# A minibinder against the molybdopterin synthase sulfur carrier subunit

An aspartate on a loop marked this site on the molybdopterin synthase sulfur carrier subunit from Candidatus Lokiarchaeota. Nearby lay a strand and a largely hydrophobic helix face. All structures and binding outcomes described here were predicted by computation, and none was measured in an assay.

Target sequence: MLKDFNVINIKTSFLSLLADIVGKEEISLSFDSPLTIREILVLLSSMIGRNFEENIFSSMGTLNKYIILGINGKDIRRFDGLDSIIKDGDEISFLPAIAGG

Starting minibinder, 77 residues: SEAVRRVQRQYAMFKSLVRVLKRAGKGKTPAGKEAKKAVKEFEKALDEMKKMSPKEQKKMAKKMNKKAIKTIEKMAN

The two are predicted to dock like this:
């Protein structure tokens, strides 16, 4: 039988120091509608707490410049940034940027 | 005060969470149905918080945090 095909399954992965903050290397999420990265960050912040929030966001509420977010291995700036829409099967990666020296 | 600012931050976060849960839980899945139920509870609690003392608001925010975590965990693994 056909099912409701609007279920979206995604994976979020956390690399390096971020995995320690989250307590996991990976969190899979399921929801019934496409969400933006910004909306997924709201879900993650609510679940994980302030340590995640303080590392991901600047004091001004923008993405911390030392954090790279990727969709399927490509930086979100190649798309619509935090307004990028996440589709079924996407993987969102969080990794600290290494500042050159 | 710091306590008031903390409650204000939590209030804003819950409003954002409600908006996201409404979008995330439109379907018929068990997680979607749980999200819809949580949205109704959060909206009622947010309206009630407008009339509460700061001490009561702090207690309500803690209760809502626990509910939020449980709700989102049904969307996770």
């Amino acid at each position: 039988m056909l099912k409701d095909f609007n279920v979206i399954n995604i994976k979020t992965s956390f690399l390096s120091l971020l995995a320690d903050i989250v307590g996991k290397e990976e969190i899979s999420l399921s929801f019934d509608s496409p969400l933006t990265i910004r909306e997924i960050l709201v879900l993650l912040s609510s679940m994980i707490g302030r340590n995640f929030e303080e590392n991901i966001f600047s004091s001004m509420g923008t993405l911390n410049k030392y954090i790279i977010l990727g969709i399927n291995g490509k930086d979100i700036r190649r798309f619509d940034g935090l307004d990028s829409i996440i589709k079924d099967g996407d993987e969102i990666s969080f990794l600290p940027a290494i500042a050159g020296g | 005060s710091e306590a008031v600012r903390r409650v204000q931050r939590q209030y804003a976060m819950f409003k954002s969470l409600v908006r996201v849960l409404k979008r995330a839980g439109k379907g018929k899945t068990p997680a979607g149905k749980e999200a819809k139920k949580a949205v109704k509870e959060f909206e009622k609690a947010l309206d009630e918080m407008k009339k509460m003392s700061p001490k009561e608001q702090k207690k309500m925010a803690k209760k809502m945090n626990k509910k939020a975590i449980k709700t989102i965990e049904k969307m996770a693994n």

That aspartate, target Asp32, met the loop following binder helix 1. Binder helices 1 and 3 rested on the target helix between Glu39 and Met47, while the binder's tail paired with the backbone of target Ser28 and Ser30. Each design was made from, and compared with, the best so far, called the template.

## Helix 3 and the end of helix 1

With Ile69→Gln included, the binder was predicted to outbind the template. On helix 3, isoleucine had only grazed target Ser46 and Met47. Glutamine lay against Met47 and hydrogen-bonded to its backbone, a bond that a hydrocarbon side chain cannot make and a plausible source of the gain. The edit was carried forward.

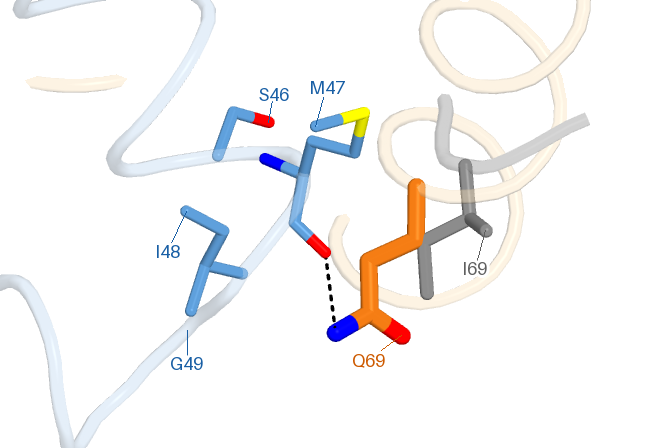
Ile69→Gln, with the old side chain in gray, the new one in orange, and target Ser46, Met47, Ile48 and Gly49 in blue. Throughout, dashed lines are the polar contacts of just the one model drawn; only those that persist from model to model count as bonds in the text.

Arg23→Ile was predicted to be affinity-reducing. This helix 1 arginine had formed a salt bridge with target Glu39, hydrogen-bonded to the backbone of Pro34 and touched Leu35. Isoleucine kept only the Leu35 contact and a backbone bond to target Ser33, while binder Lys26 and Lys28 let go of target Asp32. Hydrophobic contact apparently could not replace arginine's polar interactions.

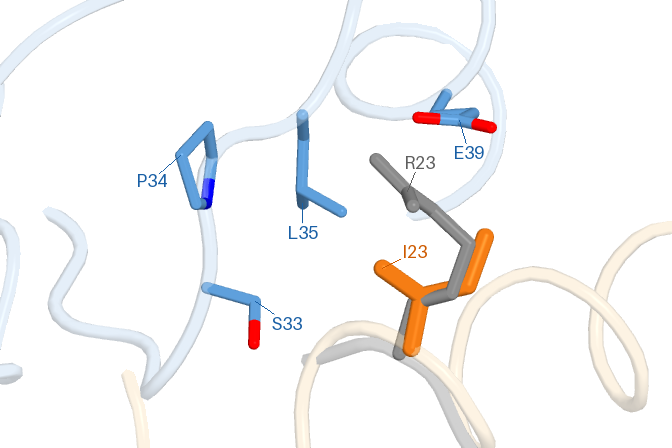
Arg23→Ile beside target Ser33, Pro34, Leu35 and Glu39.

## Around target Asp32

When Lys26→Leu was applied, predicted binding fell sharply. This loop lysine had bonded to target Asp32 through its own backbone, and the variant could not be placed reliably on the target. Leucine has the same backbone groups, so that bond alone did not explain the loss.

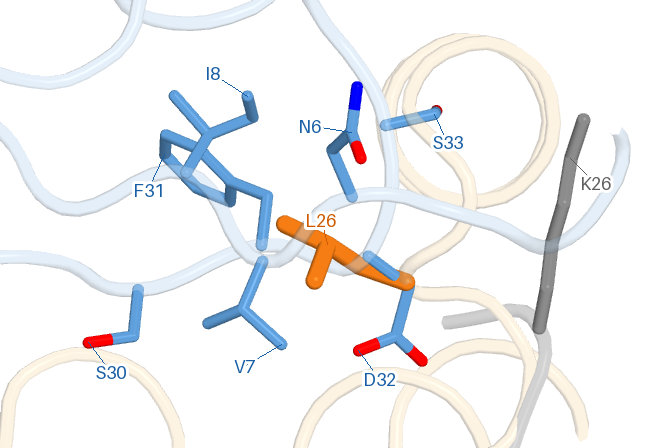
Lys26→Leu overlaid on the template's pose, near target Phe31, Asp32 and Ser33.

Lys28→Asn was expected to strongly disfavor complex formation. In the same binder loop, Lys28 had leaned on target Asp32 and bonded to it through the main chain. With asparagine, no dependable binding arrangement emerged. Lysine's length and positive charge may have suited its acidic neighbor.

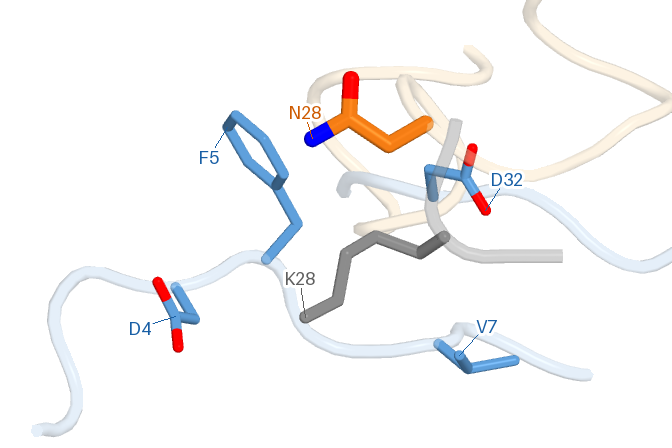
Lys28→Asn overlaid on the template's pose, near target Asp4, Val7 and Asp32.

With Lys26→Val included, the binder was predicted to fall far short of the template. Where lysine had made its backbone bond to target Asp32, valine left the whole docking uncertain. Since leucine had done likewise, the likelier problem was trading a charged side chain for a hydrophobic one, whatever its shape.

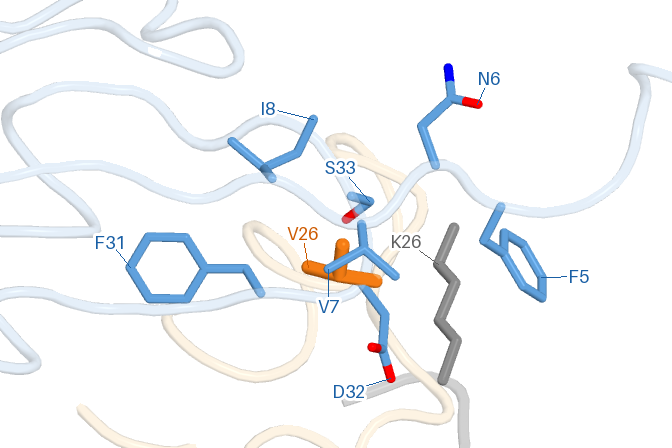
Lys26→Val overlaid on the template's pose, near target Asn6, Asp32 and Ser33.

The prediction marked Arg23→Leu as strongly affinity-reducing. Leucine retained the backbone bond to target Ser33 but lost arginine's contacts with Pro34, Leu35 and Glu39. Binder Lys26 and Lys28 again released target Asp32, suggesting that the arginine also helped position the following loop.

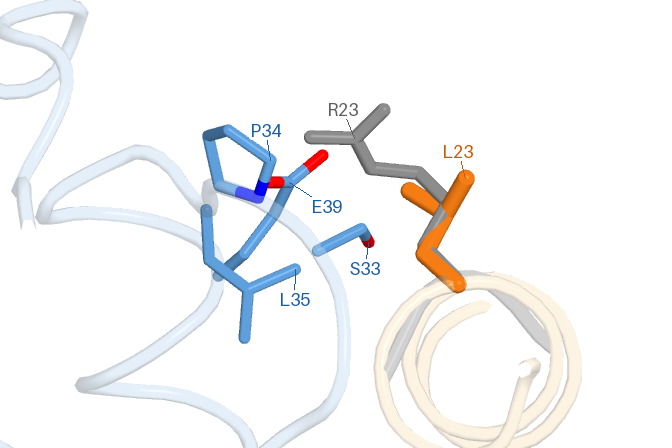
Arg23→Leu beside target Ser33, Pro34, Leu35 and Glu39.

## The target helix and the binder loop

When Ile72→Leu was applied, computed binding dropped steeply. Both isomers, on helix 3, sat against target Leu43, Ser46 and Met47, so the local contacts offered no explanation. Farther away, binder Lys26 and Lys28 lost target Asp32. The different branching may have shifted how the binder was seated.

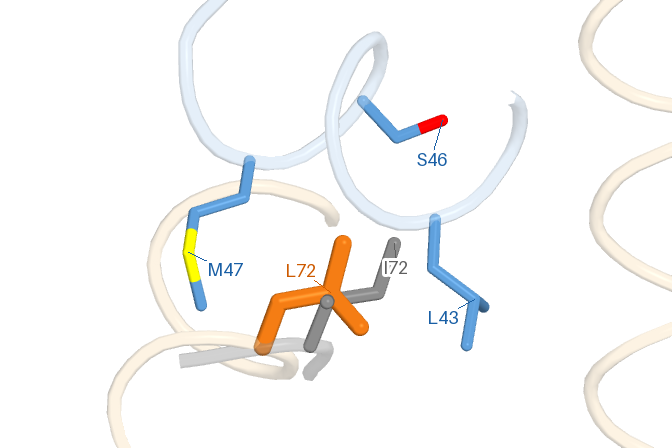
Ile72→Leu facing target Leu43, Ser46 and Met47.

Leu17→Val was predicted to favor complex formation. On helix 1, leucine had pressed against target Val42 and Ser46, which the shorter valine only brushed. Elsewhere, binder Lys26 settled against target Asp32 and binder Ala76 against target Met47, and binder Arg6 was no longer close to the like-charged target Arg50. Less bulk here perhaps allowed a better overall fit. This design became the template.

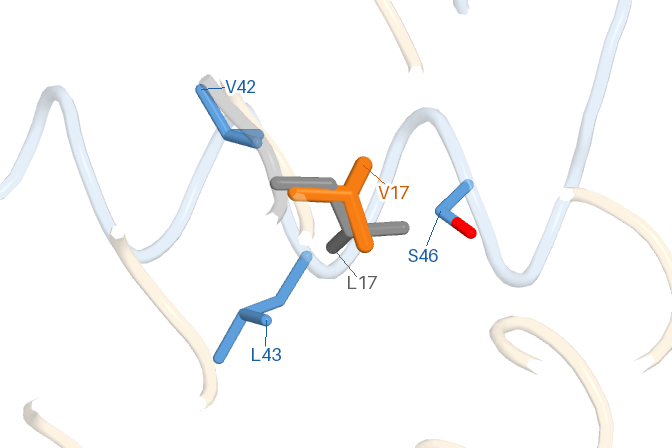
Leu17→Val facing target Val42, Leu43 and Ser46.

Carrying Lys28→Ala, the binder was expected to underperform the template by a wide margin. By now the lysine touched target Asn6 and Asp32 and hydrogen-bonded to Asp32 through both backbone and side chain. Alanine gave no trustworthy complex. Like asparagine, it lacked the reach and charge that this loop position seemed to need.

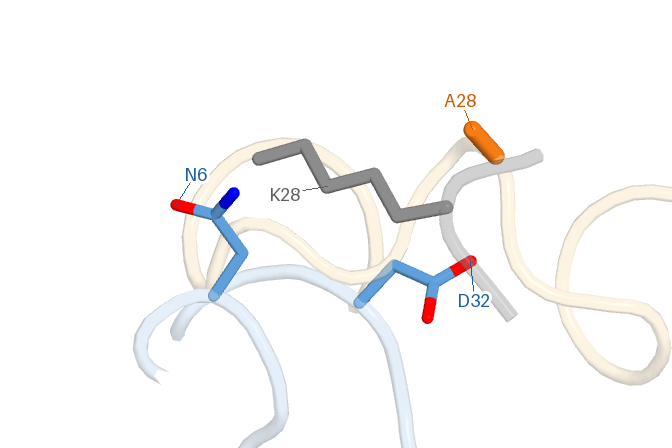
Lys28→Ala overlaid on the template's pose, near target Asn6 and Asp32.

Val17→Glu was computed to be severely affinity-reducing. Valine had skimmed target Val42 and Ser46, whereas the glutamate variant found no well-defined placement. A carboxylate beside hydrophobic Val42 would probably shed water without gaining a compensating partner. Valine stayed.

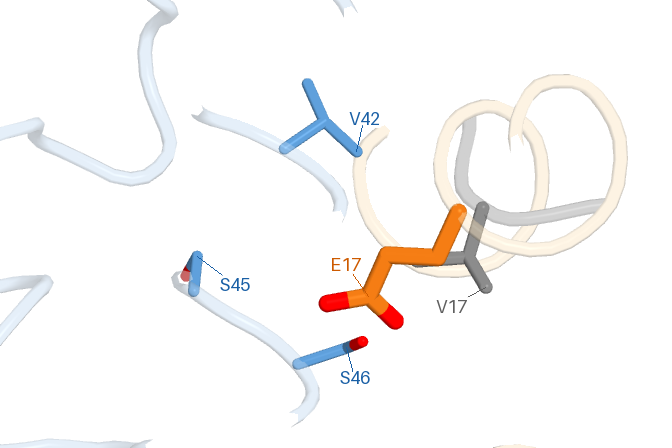
Val17→Glu near target Val42, Ser45 and Ser46.

## Along the target strand and into its loop

When Ala76→Met was applied, modelled binding went down markedly. In the binder's tail, alanine had touched target Met47. Methionine kept that contact and reached target Ile27, and binder Met75 gained contact with target Phe31. These additions did not account for the decline, though a long, flexible side chain can be costly to accommodate.

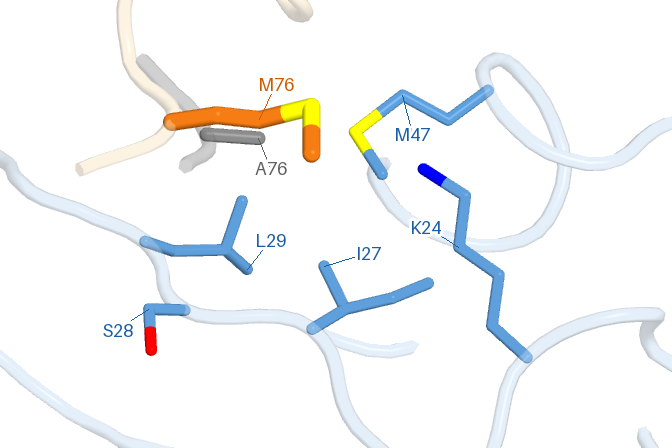
Ala76→Met among target Ile27, Ser28, Leu29 and Met47.

Gly25→Gln favored complex formation in the prediction. This loop glycine had scarcely reached target Asp32, and glutamine made only glancing contact with Ser30, Phe31 and Asp32. However, binder Ala24 gained a backbone-to-backbone bond with target Ser33, binder Lys26 shifted its packing from target Asp32 to Ser33, and binder Met75 met target Phe31. Binder Thr29 gave up target Val7 and Asp32. The benefit was plausibly indirect, through a resettled loop, and the edit joined the template.

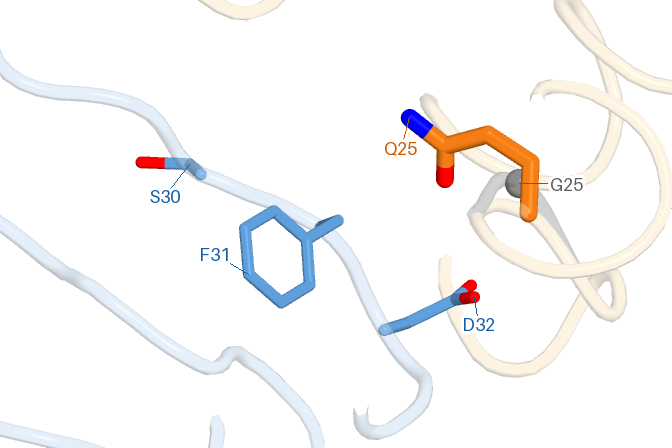
Gly25→Gln beside target Ser30, Phe31 and Asp32.

With Asn77→His included, the binder was predicted to track the template closely. The terminal residue kept its backbone pairing with target Ser28, and histidine added some packing there. A main-chain interaction would be expected to depend little on the side chain. The template kept asparagine.

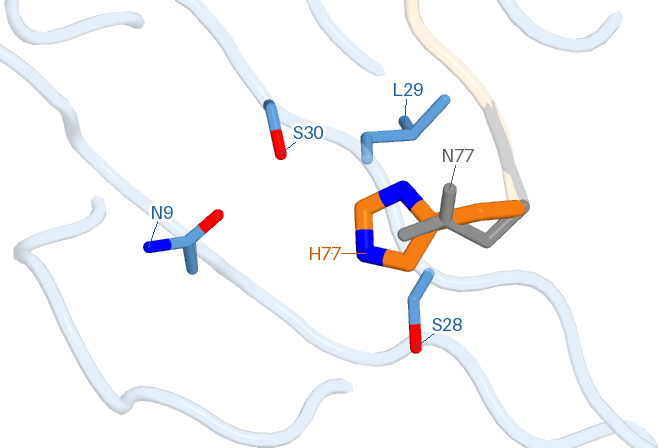
Asn77→His beside target Asn9, Ser28, Leu29 and Ser30.

Arg23→His came out as strongly affinity-reducing in the computation. Arginine had linked helix 1 to target Ser33, Pro34 and Glu39, and with histidine the binder's position became uncertain. Shorter and mostly uncharged at neutral pH, histidine probably could not supply the salt bridge, any more than isoleucine or leucine had.

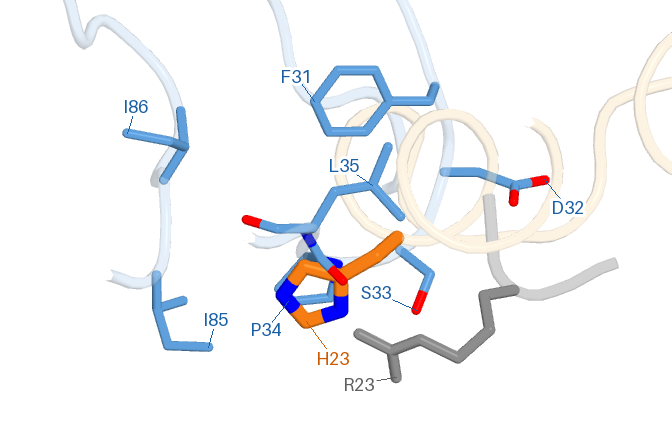
Arg23→His overlaid on the template's pose, near target Ser33, Pro34 and Leu35.

When Gln25→Arg was applied, predicted binding plunged, and no convincing complex was modelled. Glutamine's faint contacts with target Ser30, Phe31 and Asp32 did not explain so large an effect. Adding positive charge near an aspartate was evidently no guarantee of a gain, and glutamine stayed.

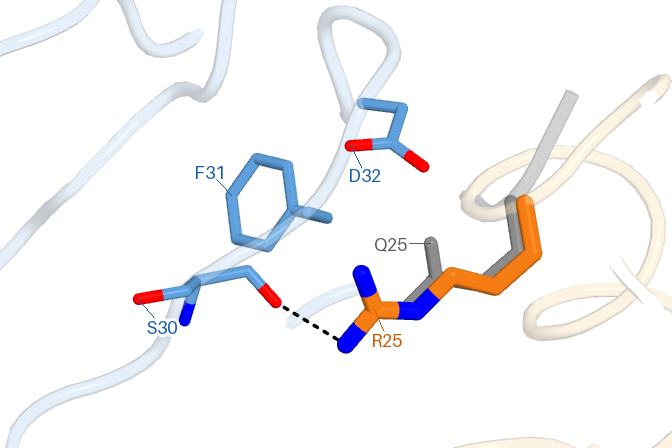
Gln25→Arg near target Ser30, Phe31 and Asp32.

Lys26→Leu, made on the updated template, was again predicted to heavily disfavor complex formation. Lysine now rested on target Ser33 as well as bonding to Asp32 through its backbone, and the leucine variant still lacked a reliable placement. The preference for lysine had survived the edits at binder positions 17 and 25.

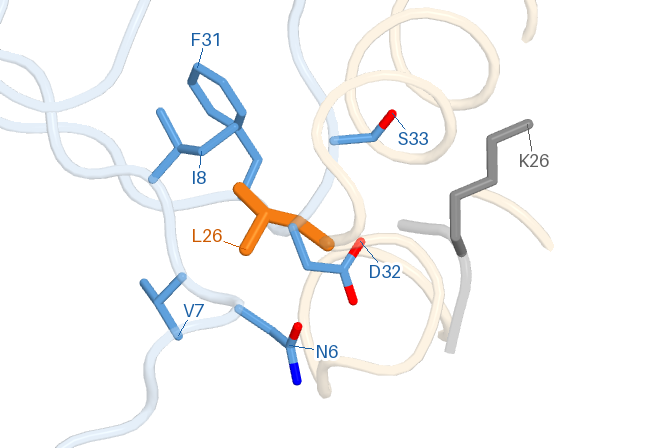
Lys26→Leu overlaid on the template's pose, near target Val7, Asp32 and Ser33.

## The whole interface

The best design combined Leu17→Val + Gly25→Gln + Ile69→Gln. It ranked far above the start in predicted binding, and its interface was modelled with confidence.

Its sequence: SEAVRRVQRQYAMFKSVVRVLKRAQKGKTPAGKEAKKAVKEFEKALDEMKKMSPKEQKKMAKKMNKKAQKTIEKMAN

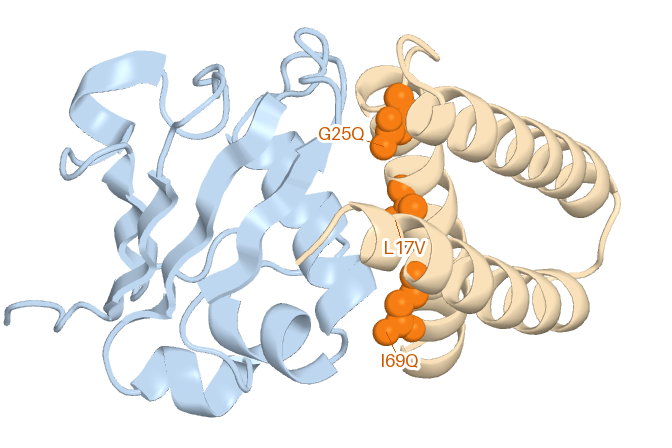
The final complex, with the target in pale blue, the binder in pale orange, and binder Val17, Gln25 and Gln69 as orange spheres.

Around the target's Asp32 loop, the predictions favored long, positively charged binder side chains at specific places: Arg23 to bridge target Glu39 and the Pro34 backbone, and Lys26 and Lys28 beside target Asp32. The backbones of binder Ala24 and Gly27 completed that network, and neutral glutamine was preferred at position 25.

Against the target helix, they favored hydrophobic packing from binder Val20, Leu21, Ile72 and a small Ala76, with a compact valine at 17. Binder Glu73 touched target Met47, and binder Gln69 bonded to that methionine's backbone. Along the target strand, binder Met75 and Asn77 paired through the main chain, and position 77 tolerated histidine.

The predictions argued against shorter, uncharged residues at binder positions 23, 26 and 28, and against glutamate at 17, arginine at 25, methionine at 76 and even the closely related leucine at 72.